A phenylalanine on a strand of the hydrogenase maturation factor HypA is the landmark of this site, offering a binder both an aromatic ring and a stretch of backbone amid a crowd of arginines and glutamates. Our HypA is from the PVC group of bacteria, and the binder is an antibody Fv. Every structure and effect here is computed, and none has been confirmed by experiment.

The target sequence: MHEASIMQNVFDLACDRMRAESATRIVRVRLRVGALAGVVPEALAFAFEAMRAGTPAALAEIEFERVPARLVCRACQREFEPDGFPDACPCCGSWNVDVRHGHELDLVLVEFARED

The starting Fv: VH: EVQLQESGPSLVKPSQTLSLTCSVTGDSVSLAYWSWIRKFPGNKLEYMGYIAVAGITYYHPSLKSRISITRDTSKNQYYLQLNSVTTEDTATYYCARSGLEYWGQGTSVTVSS VL: DIVLTQSPATLSVTPGDSVSLSCRASQSVGDALHWYQQKSHESPRLLIKYVSTLLSGIPSRFSGSGSGTDFTLSINSVETEDFGMYFCQQNYQLPRTFGGGTKLEIK

The two are predicted to dock like this:
Amino acid sequence: MHEASIMQNVFDLACDRMRAESATRIVRVRLRVGALAGVVPEALAFAFEAMRAGTPAALAEIEFERVPARLVCRACQREFEPDGFPDACPCCGSWNVDVRHGHELDLVLVEFARED
Amino acid sequence: EVQLQESGPSLVKPSQTLSLTCSVTGDSVSLAYWSWIRKFPGNKLEYMGYIAVAGITYYHPSLKSRISITRDTSKNQYYLQLNSVTTEDTATYYCARSGLEYWGQGTSVTVSS
Amino acid sequence: DIVLTQSPATLSVTPGDSVSLSCRASQSVGDALHWYQQKSHESPRLLIKYVSTLLSGIPSRFSGSGSGTDFTLSINSVETEDFGMYFCQQNYQLPRTFGGGTKLEIK
């Protein structure tokens, strides 16, 4: 399952950071998710809720930052928000575009707690 | 900056349903956990519950039979519904973002005939 | 439920005094213990999270200490704006619970 694989990587990264900080529990996780990442926050949240039992994140809360899609035309250098799946530059019609924002899938915050 | 504002009636009769709205700006109700807390006369605070990103809810066990927390993402609002109120539900009600760092101003609710 | 017992219930002081407020948990809460201030007609304001971490904008005269079951909020040289209610709160397990509060008032 795509969401489960993504979330396993998130747990692994969060646990690595937890151990680096000498903490014992994960209490909050924040992901940055781009509009072009192929997953949506609700689906990731379902995977998180299903997988957190028996981990240091068993009582953790997950939250999200959404990043809208932004393309830049290589021909005319204009930035634009696409009107769907791949889109041409609305100014000049070129399909030679780069993605400036939208592919993000980042662990941007992990909040920890300690026993004792 | 995240801001929250409670709204709803200040007076409710016993046995009726208390319905409150929390309006949120500066963040999306669909992207985080959102809580309700109340403070009774005498300064006792009670954590009532939350609604999570996936729409799953948690309710304080003492309230579970009569509480509902819901949301409307198109309005960026979430709601408290408390059924079958008694005078013991008289309190100031707060909405808060999870982590309890951002709170609304509170709304005072009296349950009285 | 984890019960948080705060003492004293009321603390009367003169501005400039230094004070300590106690919070005792019915079982260990690790470091998942937070402190709030609430003034009249205001919402609670988070002062300290995880026992000792001051939030941005909180004056350095506030500090927190303790672990496990016994926690202390200290205010060095109380100022007039510090009078009000102080609550501890645990995030160790659900339900989240608050202490009964300590009222800090002018003598």

Numbering runs sequentially along each chain. Antibody residues are marked heavy-chain or light-chain, and the partners they touch are always HypA's. Each candidate is compared with the baseline, the best design so far.

We begin with heavy-chain L31I and light-chain Y92L. The leucine, in CDR-H1, lies against P41, R66 and that phenylalanine, F64, with which it also shares a backbone hydrogen bond. The tyrosine, in CDR-L3, rests on R25 and E115 and hydrogen-bonds to both, using its backbone for R25. The variant's predicted binding underperforms the baseline. Isoleucine loses P41, the new leucine loses the tyrosine's hydrogen bonds, and CDR-H3 lets go of R28. Either change could be responsible.

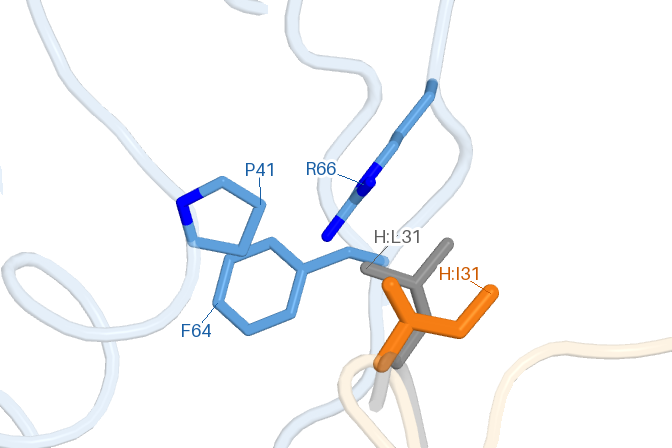
Heavy-chain L31I beside P41, F64 and R66, with the old side chain gray, the new one orange and target residues blue. The close-ups each come from a single predicted structure, whose polar contacts are dashed; some don't hold up in repeat predictions, and the text doesn't count them.

Heavy-chain A54V enlarges a CDR-H2 alanine that sits against A45 and F46 on a target helix. For binding, the change presumably makes the Fv far inferior to the baseline. No reliable pose emerges, so I can only infer that the helix is too close to admit a branched side chain.

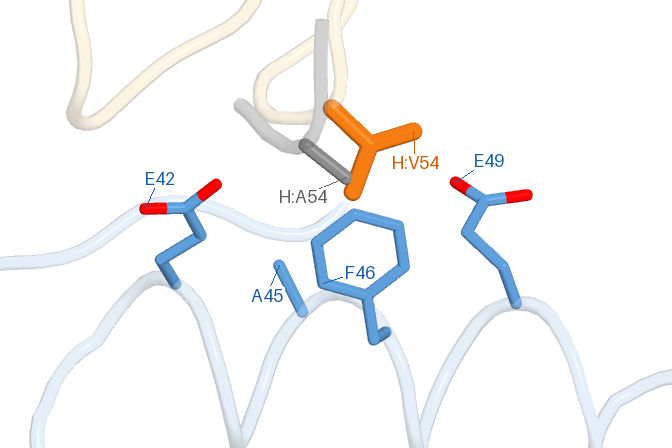
Heavy-chain A54V with target E42, A45, F46 and E49.

Next come heavy-chain S98P and light-chain D31P. The CDR-H3 serine hydrogen-bonds to E61 and, through its backbone, to R28. The CDR-L1 aspartate lies on A113 and R114 and bonds to the R114 backbone through both its side chain and main chain. This candidate is predicted to bind much less tightly than the baseline, and its placement is uncertain. Proline has neither a backbone NH nor a polar side chain, which could hurt at either position.

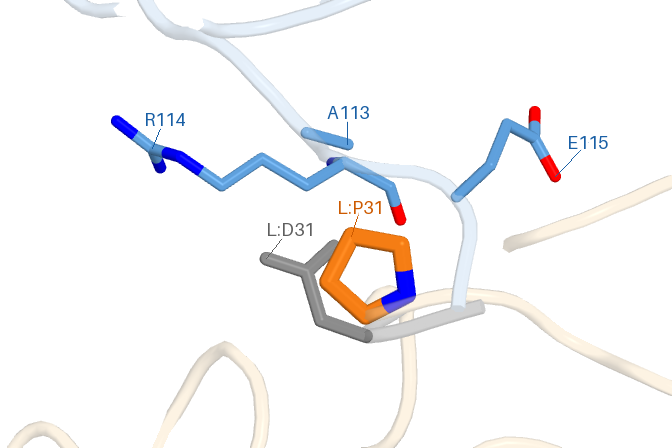
Light-chain D31P, overlaid on the baseline's pose, with target A113, R114 and E115.

Light-chain G30S adds a small side chain where CDR-L1 just grazes R114, E115 and D116. The modelled interaction suffers badly, with no convincing docking. Such faint contacts do not explain the loss, but the loop may need a backbone shape that comes easily only to glycine.

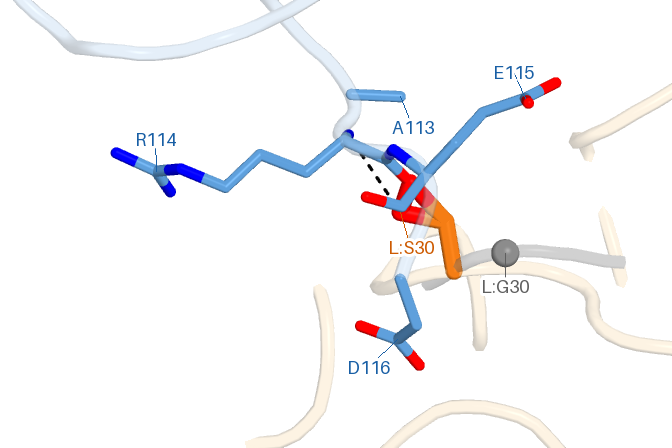
Light-chain G30S with target A113, R114, E115 and D116.

Heavy-chain L31W puts tryptophan in place of the leucine lying against P41, F64 and R66. Introducing it sharply decreases predicted affinity. The complex no longer settles into a trustworthy arrangement, perhaps because the indole is too bulky to let the loop reach the F64 backbone.

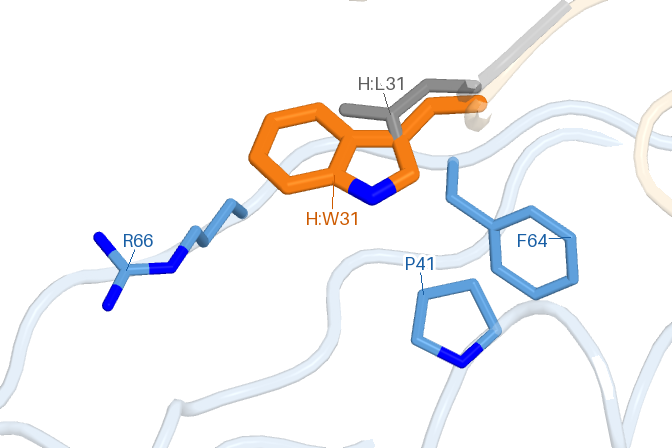
Heavy-chain L31W with target P41, F64 and R66.

Light-chain Y92G removes the ring that rests on R25 and E115. If the binder takes on this change, its engagement is expected to be impaired. Glycine only brushes R25 and L59. Light-chain Y50 shifts from E111 to V27, light-chain K49 forms a salt bridge with E111, and heavy-chain S98 loses its bond to R28. The ring seems to steady the interface beyond its own neighbors.

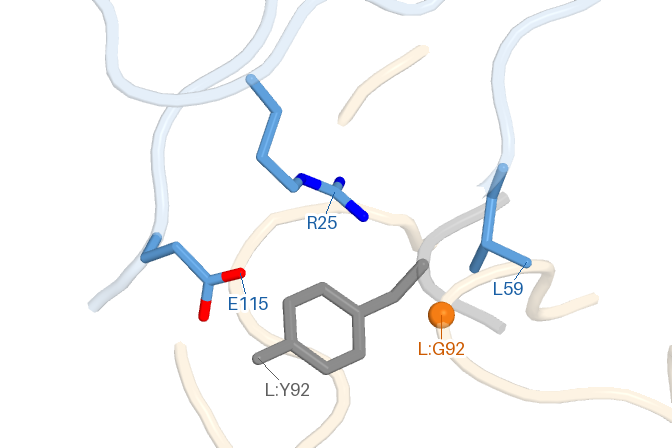
Light-chain Y92G with target R25, L59 and E115.

Light-chain Y92E offers the same pair, R25 and E115, a carboxylate. Its predicted binding falls far short of the baseline, and no dependable pose is found. An acid might attract R25, but it would probably repel E115 while giving up the ring's flat surface.

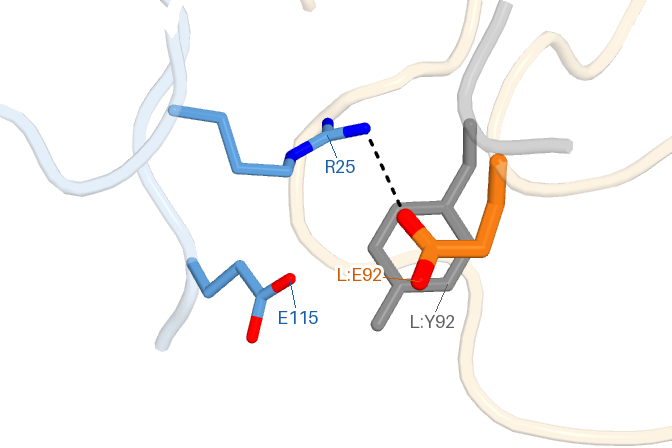
Light-chain Y92E with target R25 and E115.

Light-chain Y50R replaces a CDR-L2 tyrosine that lies over E111 and A113 and hydrogen-bonds to E111. This presumably makes the Fv a much poorer binder than the baseline, and the model cannot place it with confidence. A nearby glutamate appears not to be enough: a flexible cation may cover this strand less well than a ring, and the surrounding target is rich in arginine.

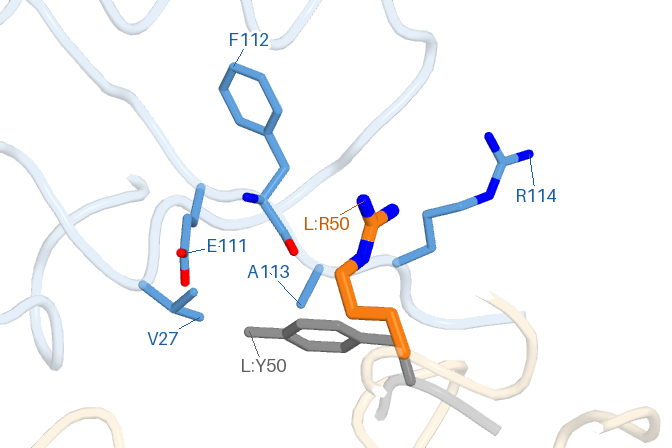
Light-chain Y50R with target V27, E111, F112, A113 and R114.

Heavy-chain L31W returns, at the P41, F64 and R66 patch, together with heavy-chain Y33K, whose tyrosine hydrogen-bonds to E49 and leans on E61 and I62. The pair is predicted to bind far less tightly than the baseline, again without a credible pose. Tryptophan did that alone, so we learn little about lysine.

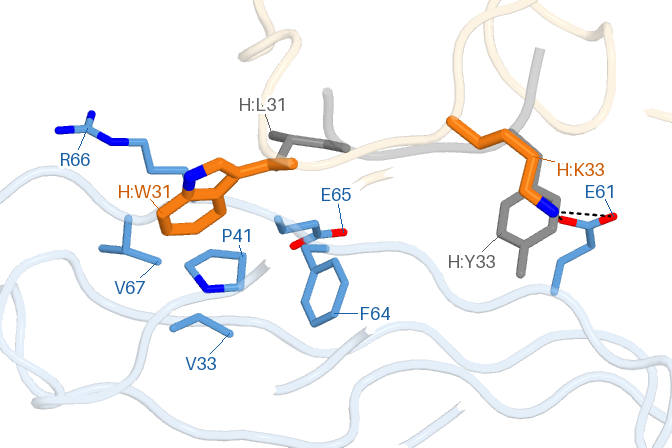
Heavy-chain L31W and Y33K with target V33, P41, E61, F64, E65, R66 and V67.

Light-chain A32L lengthens a CDR-L1 alanine that has no consistent partner on HypA. The computed interaction benefits, and this candidate becomes the baseline. Leucine reaches R25 and A113, probably filling space that alanine left empty. That seems to outweigh light-chain Y50 easing off E111 and light-chain Y92 losing its bond to E115.

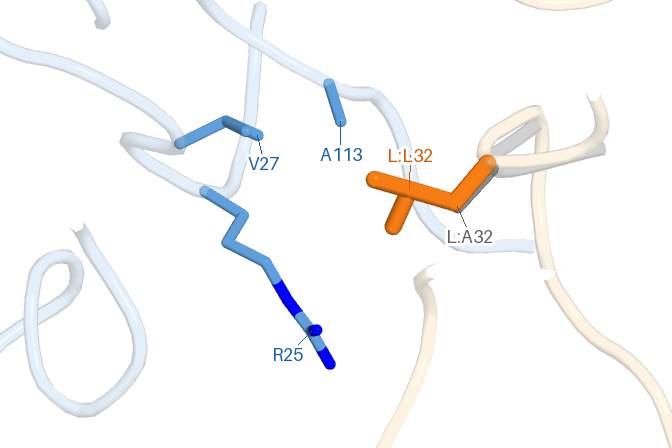
Light-chain A32L with target R25, V27 and A113.

Heavy-chain A32R lengthens a CDR-H1 alanine that only skims E63. Introducing it increases predicted affinity, so it joins light-chain L32 in the baseline. The arginine lies along E63 and hydrogen-bonds to the F64 backbone. It also approaches the like charge of R30, while heavy-chain R97 gives up its salt bridge with E63 and moves away from R28. I suspect the gain comes from the added grip on the strand rather than simple charge pairing.

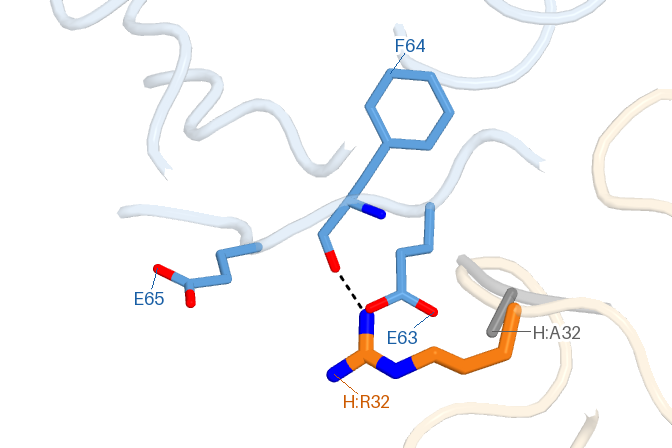
Heavy-chain A32R with target E63, F64 and E65.

Heavy-chain S98N and light-chain G30Q alter the serine bonded to E61 and the glycine skirting R114, E115 and D116. With both, modelled engagement is severely impaired. Asparagine keeps the E61 bond, and glutamine touches R114 and bonds to E115. However, light-chain D31 loses its main-chain pairing with R114, and light-chain Y92 slips off E115. Given the earlier serine result, I suspect the loss of glycine, though the two changes are not separated.

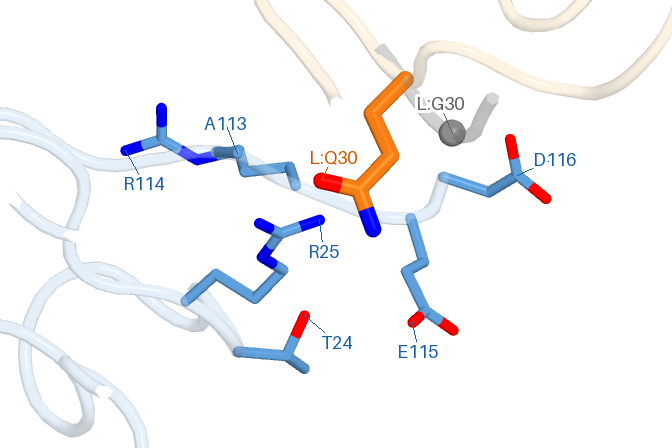
Light-chain G30Q with target T24, R25, A113, R114, E115 and D116.

Light-chain G30P makes that flexible position beside the target's tail a rigid one. The variant's predicted binding greatly underperforms the baseline. Proline meets E115 and light-chain L32 gains V27, but light-chain S28 loses a hydrogen bond to D116, and the main-chain pairing of light-chain D31 with R114 breaks again. All the replacements tried fit the idea that glycine lets CDR-L1 align with the target backbone.

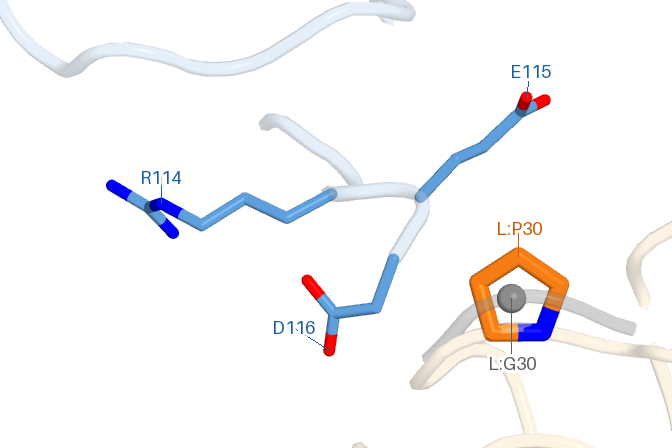
Light-chain G30P with target R114, E115 and D116.

Heavy-chain L31Y and light-chain Y50F change the leucine on P41, F64 and R66 and the tyrosine over E111 and A113. Together they presumably leave the Fv inferior to the baseline in binding. The new tyrosine keeps the leucine's contacts, and phenylalanine keeps its predecessor's and adds V27. The contacts give no clear reason; extra bulk at the first site or the missing hydroxyl at the second could matter.

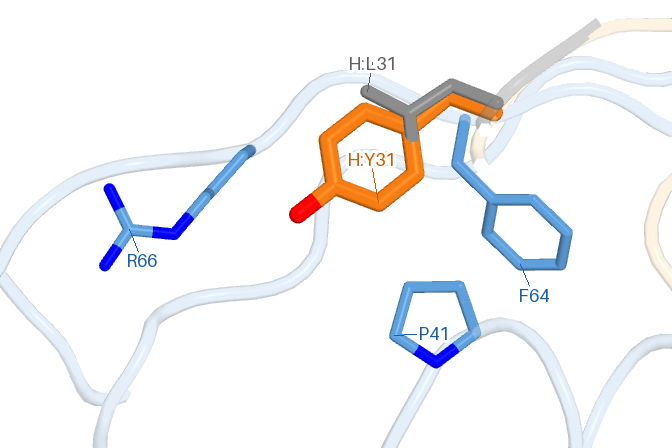
Heavy-chain L31Y with target P41, F64 and R66.

Heavy-chain S98G and light-chain Y92F each remove a hydroxyl, from the serine bonded to E61 and the tyrosine on R25 and E115. This candidate is predicted to bind about as tightly as the baseline, which stays in place. Glycine loses the E61 bond, while phenylalanine keeps the packing and the backbone bond to R25. Unless the effects cancel, neither hydroxyl is essential, and the ring is what counts at light-chain 92.

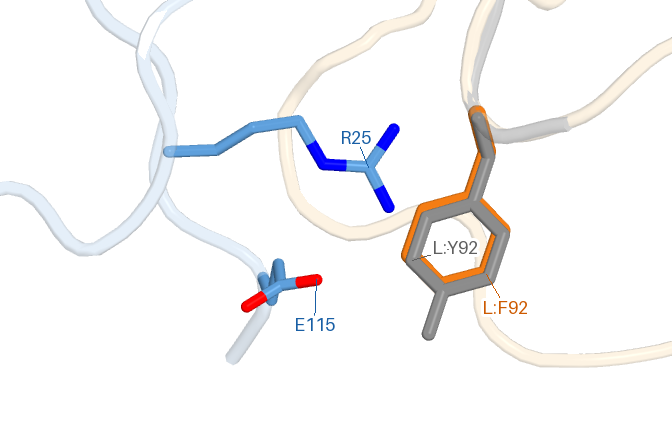
Light-chain Y92F with target R25 and E115.

Light-chain Q93V changes a CDR-L3 glutamine in glancing contact with L59. The modelled interaction is essentially unaffected, and the baseline stands. Valine is just as distant from L59, suggesting a position at the rim of the interface.

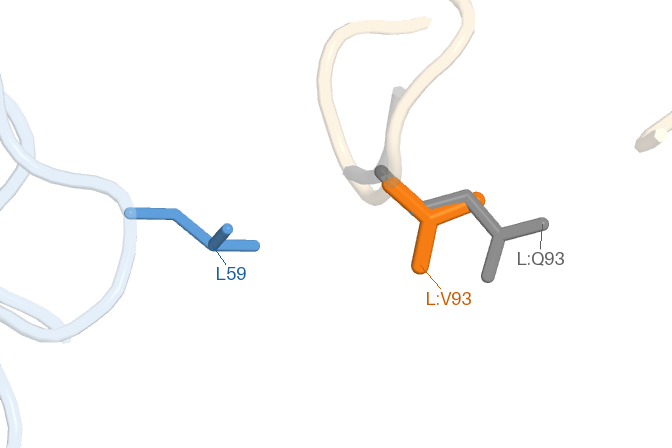
Light-chain Q93V with target L59.

Heavy-chain I56S and light-chain L32E make two hydrophobic residues polar: the CDR-H2 isoleucine against E49, and the leucine on R25 and A113. Introducing them increases predicted affinity, and both enter the baseline. Serine hydrogen-bonds to E49, glutamate forms a salt bridge with R25 while still touching A113, and light-chain Y92 regains its bond to E115. Each new residue suits its charged neighbor, but the credit cannot be divided.

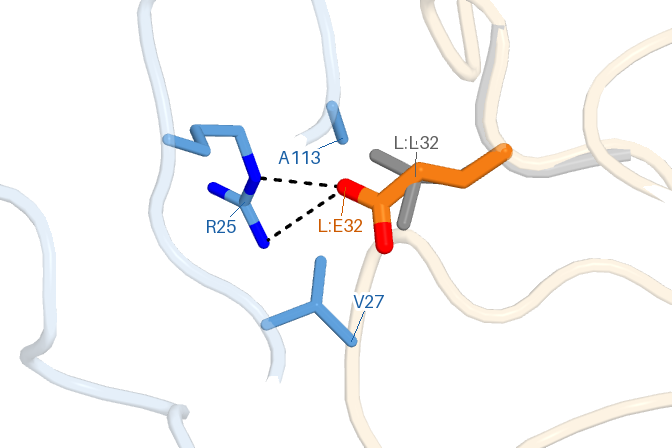
Light-chain L32E with target R25, V27 and A113.

That candidate is the best of the run, with a confidently modelled interface and predicted binding far better than the start. It carries heavy-chain A32R and I56S and light-chain A32E, reached by way of leucine.

The final Fv: VH: EVQLQESGPSLVKPSQTLSLTCSVTGDSVSLRYWSWIRKFPGNKLEYMGYIAVAGSTYYHPSLKSRISITRDTSKNQYYLQLNSVTTEDTATYYCARSGLEYWGQGTSVTVSS VL: DIVLTQSPATLSVTPGDSVSLSCRASQSVGDELHWYQQKSHESPRLLIKYVSTLLSGIPSRFSGSGSGTDFTLSINSVETEDFGMYFCQQNYQLPRTFGGGTKLEIK

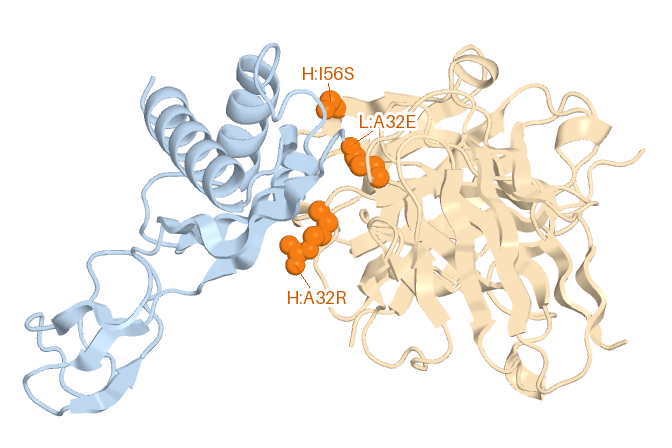
The whole final complex, with HypA pale blue, the Fv pale orange and side chains that differ from the start as orange spheres.

The predictions favor a binder that holds HypA's backbone at both F64 and R114. Near F64, they favor leucine at heavy-chain 31 and arginine at heavy-chain 32, reaching along E63. The helix suits a small alanine at heavy-chain 54 and, judging from a paired change, a hydrogen-bonding serine at heavy-chain 56 facing E49. Near R114, the best model keeps light-chain G30 and D31, with tyrosine at light-chain 50 over E111 and A113. R25 is best served by an aromatic ring at light-chain 92 and a longer side chain at light-chain 32, where the best design has glutamate. Light-chain 93 and heavy-chain 98 appear to allow some latitude.

The predictions argue against replacing light-chain G30, against extra bulk at heavy-chain 31 or 54, and against putting prolines at both heavy-chain 98 and light-chain 31. They also disfavor trading the light-chain rings at 50 and 92 for charges, even when an opposite charge lies close by on the target.